User: The target is a DUF3558 domain-containing protein from Tessaracoccus antarcticus.

Target sequence: MLAAFTLASCTMTGNGVLPSPSPPETPISSPVDPPSPSAGEPTDDVFVPEDFDWGEFPPKSFENLKDLADPVFPETVLTYTLESSSPSSSLSIGSYVDPAAVATMQASVYSSPFIYKTIVEGLVGPEYHGRPVCGRPESSPEQVTCVMIGQLGVLSVVTPAPLPIEDVATFTEAIYDLL

Starting minibinder: SVEKVKRFFEKFKKKSKSKKVKILRRMIQEVEQGGGSFYFEDPDLNEDFSMEEMKELAILMAEDLNQ

Model: All structures and binding outcomes here are computed predictions, not measurements.

User: Binder Leu24 rests on target Thr118, and binder Arg25 on target Glu121 and Gly122. Do Leu24Phe and Arg25Lys improve complementarity?

Model: No, predicted binding worsens sharply, with no reliable pose. The rigid ring may fit poorly, but neither change is tested alone.

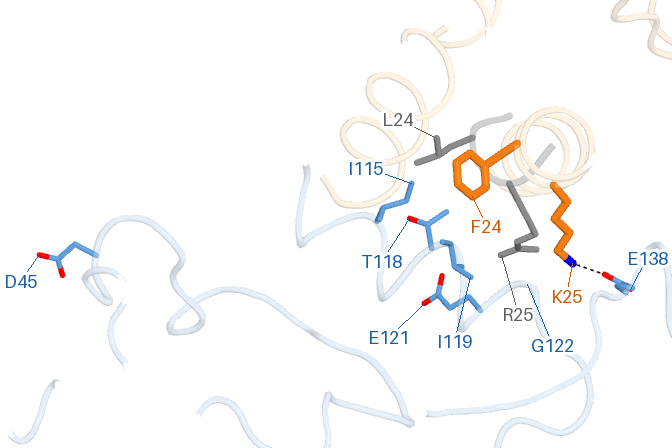
Leu24Phe and Arg25Lys near target Thr118 and Glu121, with old side chains gray, new ones orange and target residues blue. Here and below, any dashes link polar atoms that lie close in one sampled model; the text follows the consensus of the predictions, so the two can differ.

User: Binder Ala62 touches target Phe114 and Ile115. Does Ala62Arg, with Arg25Tyr, cost us anything?

Model: Yes, much predicted binding is lost, and the placement is uncertain. Arginine may be too long and polar for that hydrophobic patch.

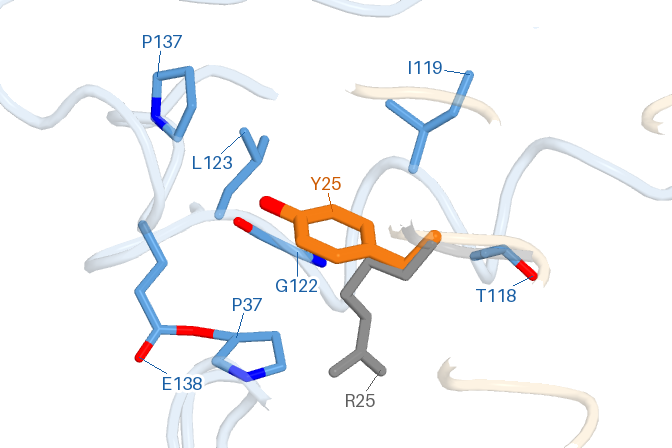
Arg25Tyr, overlaid on the earlier pose, near target Gly122 and Glu138.

User: Binder Glu63 grazes target Ser112 and Phe114, and binder Asn66 lies against that same ring. Will the Glu63Asp, Asn66Leu mutant bind worse?

Model: Yes, it is predicted to bind worse. No dependable pose emerges to explain why.

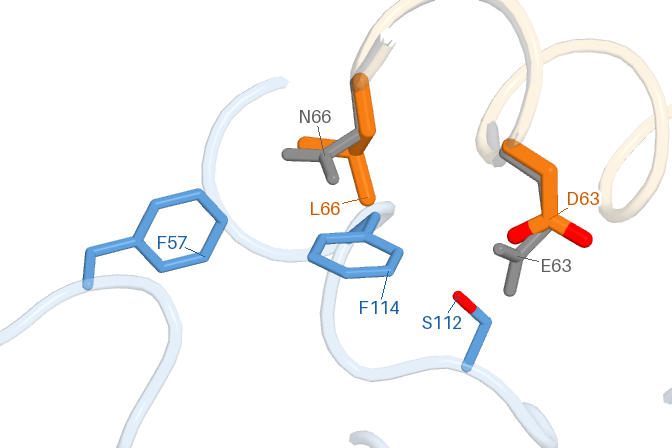
Glu63Asp and Asn66Leu, overlaid on the earlier pose, near target Ser112 and Phe114.

User: Do Arg25Leu, beside target Glu121 and Gly122, and Asn66Tyr, beside target Phe114, make the binder less effective?

Model: No, it is predicted to be more effective, and becomes the working design. The pose shifts: Leu25 meets target Thr118 and Gly122, while Tyr66 lies against target Phe52, Phe114 and Lys117 and hydrogen-bonds to Thr118. Binder Gln67 also reaches target Phe114. Added nonpolar and aromatic contact probably helps, though either change could be responsible.

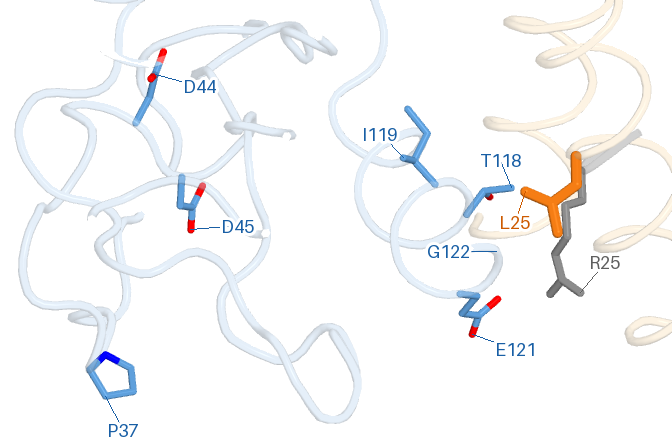
Arg25Leu near target Thr118, Glu121 and Gly122.

User: Binder Val21 skims target Thr118 and Glu121, while binder Gln29 and Glu63 now hydrogen-bond to target Ser139 and Ser112, respectively. Is binding preserved, improved or reduced following Val21Met, Gln29Tyr, Glu63Asn and Tyr66Leu?

Model: Greatly reduced, in the prediction, with no settled pose. Losing tyrosine's ring and hydroxyl may contribute.

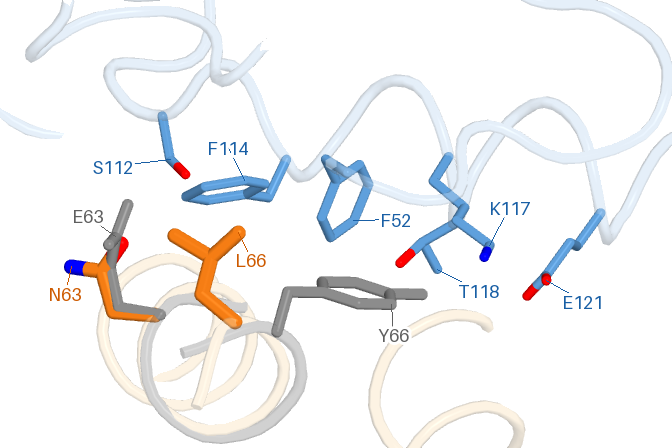
Tyr66Leu and Glu63Asn, overlaid on the earlier pose, near target Phe52, Ser112 and Phe114.

User: Binder Glu32 hydrogen-bonds to target Tyr110 and, through its backbone, Gln106. Binder Glu56 grazes target Ser90. Are Leu25Ala, Glu32Val, Glu56Arg and Ala62Lys favourable together?

Model: No, they are predicted to be very unfavourable, and no trustworthy pose results. Plausibly, valine cannot replace glutamate's polar bonding, and lysine crowds target Ile115.

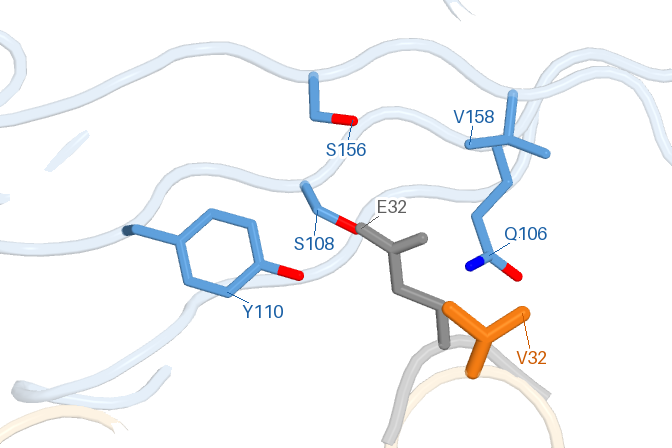
Glu32Val, overlaid on the earlier pose, near target Gln106, Tyr110 and Ser156.

User: Binder Glu52 brushes target Ser88, and binder Tyr66 sits on the target's two phenylalanines. Do Glu52Ser and Tyr66Ile improve complementarity?

Model: No, modelled binding worsens greatly. Ser52 makes no lasting contact. Ile66 keeps both phenylalanines but loses target Lys117 and the bond to Thr118, suggesting that hydrophobicity alone is insufficient here.

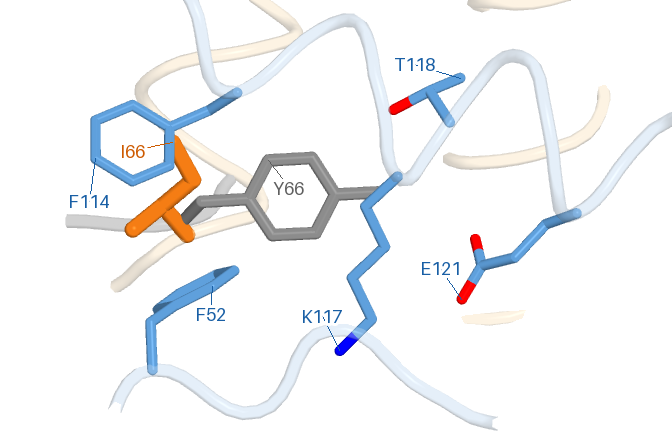
Tyr66Ile near target Phe52, Phe114 and Thr118.

User: Binder Ala58 and Glu56 hardly reach target Ile115 and Ser90, respectively. Do Ala58Phe and Glu56Gln cost us anything?

Model: Yes, the predicted loss is large. Phe58 meets target Leu91 and Tyr110, while Gln56 has no steady partner. Binder Ile59 loses target Tyr110, and binder Glu63 its bond to target Ser112, so the bulky ring may disturb how the helix sits.

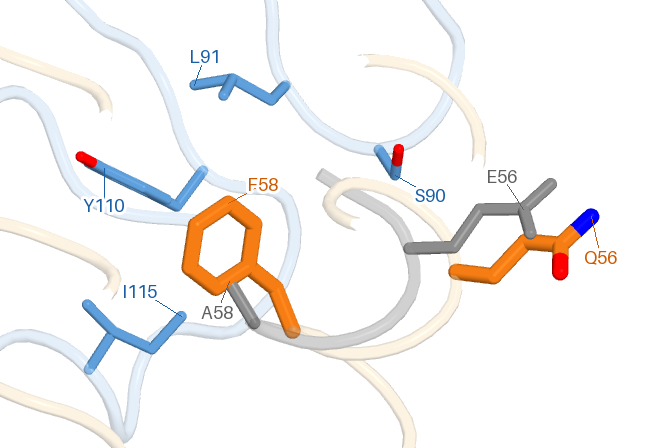
Ala58Phe and Glu56Gln near target Ser90, Leu91 and Tyr110.

User: On that helix, Ile59 contacts target Ser90, Tyr110, Ser111 and Ser112. Will the Ile59His, Ala62Ile, Glu63Pro, Tyr66Asn mutant bind worse?

Model: Yes, far worse, by prediction. In a shifted pose, His59 and Asn66 hydrogen-bond to target Ser89 and Ser112, respectively, Ile62 touches target Ile115, and Pro63 loses contact. The new bonds probably cannot replace the aromatic packing, and proline may distort the helix.

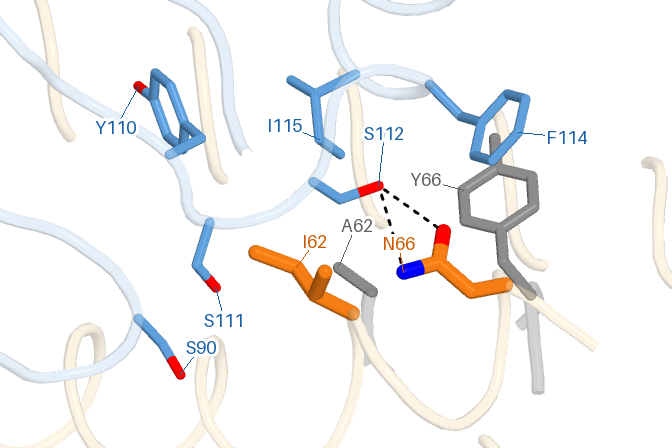
Tyr66Asn and Ala62Ile near target Ser112 and Ile115, with the old binder overlaid on the new pose.

User: Binder Ile28 nestles against target Tyr110, Ile115 and Thr118. Do Leu25Arg, Ile28Leu, Gln29Arg and Tyr66Arg make the binder less effective?

Model: Yes, much less effective in the model. Arg25 gains a salt bridge to target Glu138, but Leu28 loses target Thr118, Arg29 touches target Ser139 without bonding, and Arg66 retains only target Phe114. The losses seem to outweigh the new charge pair.

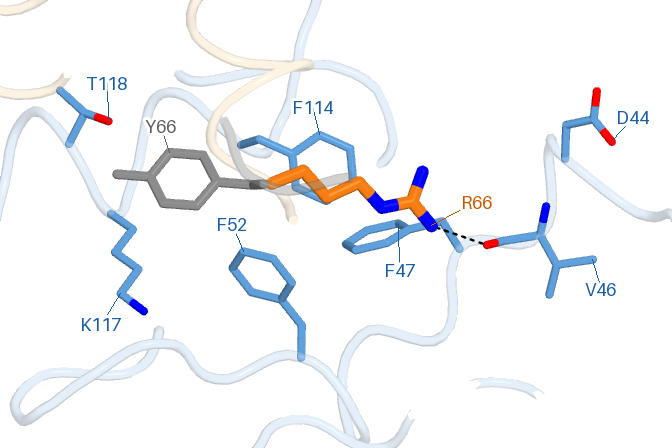
Tyr66Arg near target Phe52, Phe114 and Lys117.

User: Binder Glu56 and Ala58 still only skim the target. Is binding preserved, improved or reduced following Glu56Val and Ala58Ile?

Model: Predicted binding improves, and this becomes the working design. Ile58 reaches target Tyr110, while Val56 just grazes target Ser90, and binder Gln33 loses its bond to target Ser140. Isoleucine may fill a space too tight for phenylalanine, although the change at 56 could also matter.

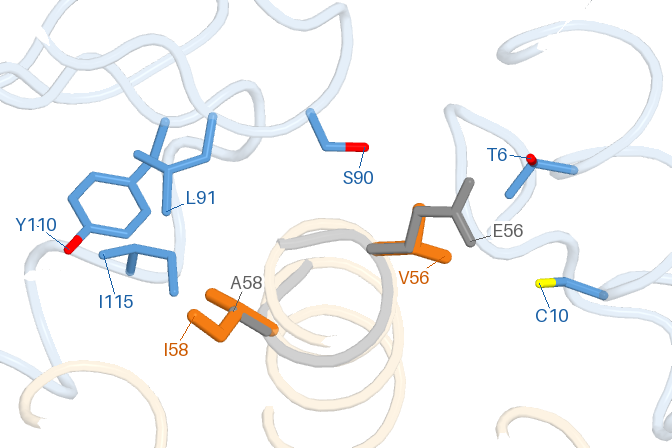
Ala58Ile and Glu56Val near target Ser90 and Tyr110, with the old binder overlaid on the new pose.

User: Binder Val21 and Gln33 are in only faint contact, Leu25 rests on target Thr118 and Gly122, and binder Glu63 on target Ser112 and Phe114. Are Val21Lys, Leu25Ile, Gln33Asn and Glu63Asp favourable?

Model: Yes, they are predicted to be favourable, and all join the working design. Lys21 forms a salt bridge with target Glu121, despite the like charge of target Lys117 nearby. Ile25 adds contact with that glutamate, and Asn33 hydrogen-bonds to target Gln143. Binder Ile28 gains target Ile119, and binder Gln29 bonds to the backbone of target Gly122. A closer fit along this helix probably outweighs Asp63 losing its partners and binder Ile59 leaving target Tyr110 and Ser112.

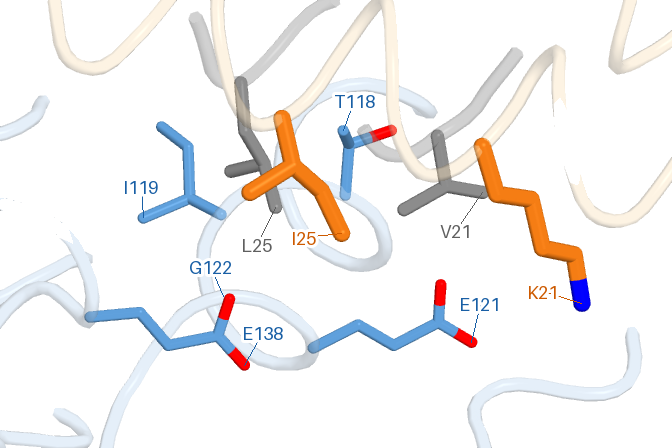
Leu25Ile and Val21Lys near target Thr118, Glu121 and Gly122.

User: Binder Glu32 now also bonds to target Ser156. Binder Leu24 and Ile59 touch target Thr118 and Ser90, respectively, while binder Glu52 remains peripheral. Do Leu24Asn, Glu32Ala, Glu52Arg and Ile59Val improve complementarity?

Model: No, computed binding falls steeply, leaving no credible pose. Removing glutamate's hydrogen bonds and trimming nonpolar surface are plausible causes.

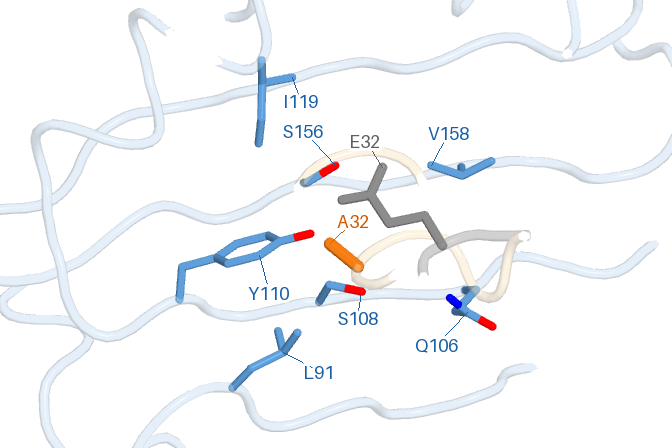
Glu32Ala, overlaid on the earlier pose, near target Tyr110 and Ser156.

User: Binder Lys55 hydrogen-bonds to target Ser86 and the Leu91 backbone, and lies along Ser88 and Ile93. Do Ile28Leu, Glu32Arg, Lys55Arg and Tyr66Arg cost us anything?

Model: Yes, a great deal of predicted binding, and the pose is unresolved. Four well-connected residues change, one reversing its charge, so the blame cannot be assigned.

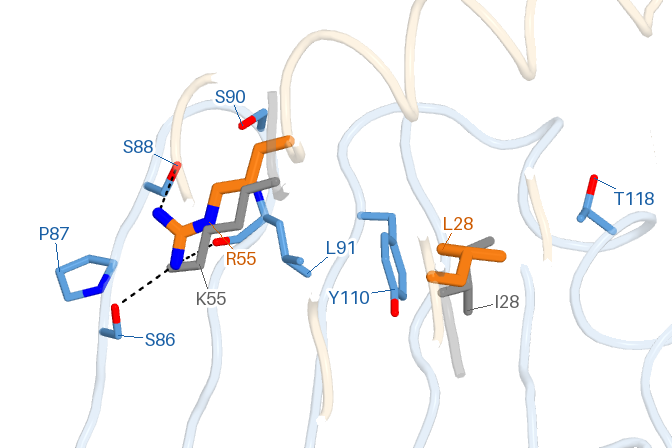
Lys55Arg and Ile28Leu near target Ser86, Leu91 and Tyr110.

User: Binder Ser18 has no steady partner, while Gln29 engages target Gly122, Pro137 and Ser139. Will the Ser18Lys, Lys21Ile, Gln29Ser, Lys55Arg mutant bind worse?

Model: Yes, weaker binding is expected. Lys18 stays unengaged and Arg55 keeps lysine's hydrogen bonds, but Ile21 loses the salt bridge and the shorter Ser29 reaches only target Ser139. Those losses may explain the decline.

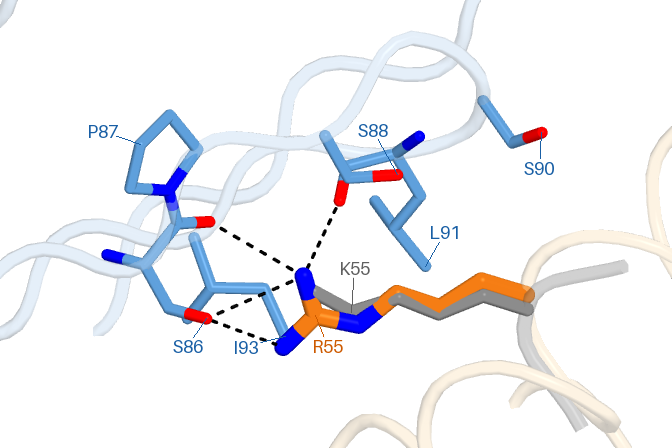
Lys55Arg near target Ser86, Leu91 and Ile93.

User: Binder Val31 grazes target Leu91, Ile93 and Gln106, and binder Glu32 and Ile58 share target Tyr110. Do Val31Met, Glu32Thr, Glu52Asp and Ile58Val make the binder less effective?

Model: Yes, less effective, by prediction. Met31 settles on target Leu91, Val58 keeps target Tyr110, and Asp52 has no stable contact. Thr32 touches target Val158, as glutamate does, but lacks its hydrogen bonds, which is probably the main cost.

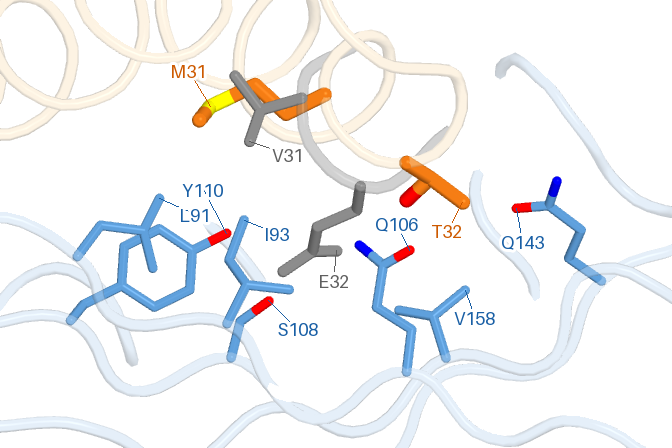
Glu32Thr and Val31Met near target Leu91, Tyr110 and Val158.

User: Which design is best overall, and what does this target want?

Model: The working design, carrying Val21Lys, Arg25Ile, Gln33Asn, Glu56Val, Ala58Ile, Glu63Asp and Asn66Tyr, is predicted to bind far better than the start, with a confidently modelled interface.

Final sequence: SVEKVKRFFEKFKKKSKSKKKKILIRMIQEVENGGGSFYFEDPDLNEDFSMEEMKVLIILMADDLYQ

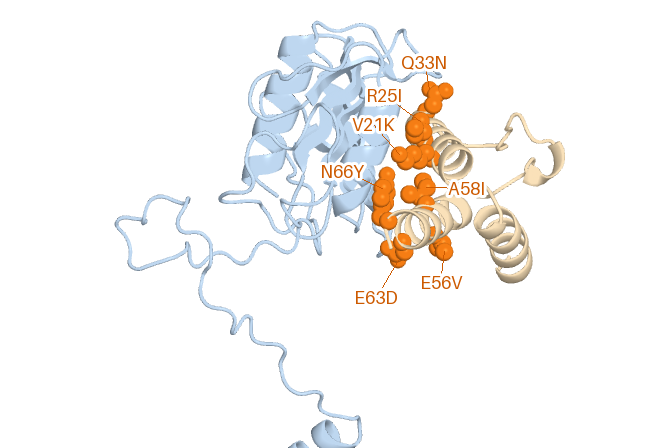
The final complex, with the target pale blue, the binder pale orange and changed side chains as orange spheres.

The predictions favour two binder helices presenting aliphatic side chains at 24, 25, 28 and 58, plus a small Ala62, to the target surface around Tyr110, Ile115 and Thr118. At binder position 66 they favour tyrosine, whose ring meets target Phe52 and Phe114 and which hydrogen-bonds to Thr118.

Around this core they favour polar groups with enough reach: binder Glu32 for target Tyr110 and Ser156, binder Lys55 for target Ser86 and Leu91, binder Gln29 for target Gly122 and Ser139, and binder Lys21 for target Glu121.

They disfavour replacing binder Glu32 or Tyr66, enlarging Ala62, or putting phenylalanine at 58. Every mutant combines changes, so each of these preferences remains an inference.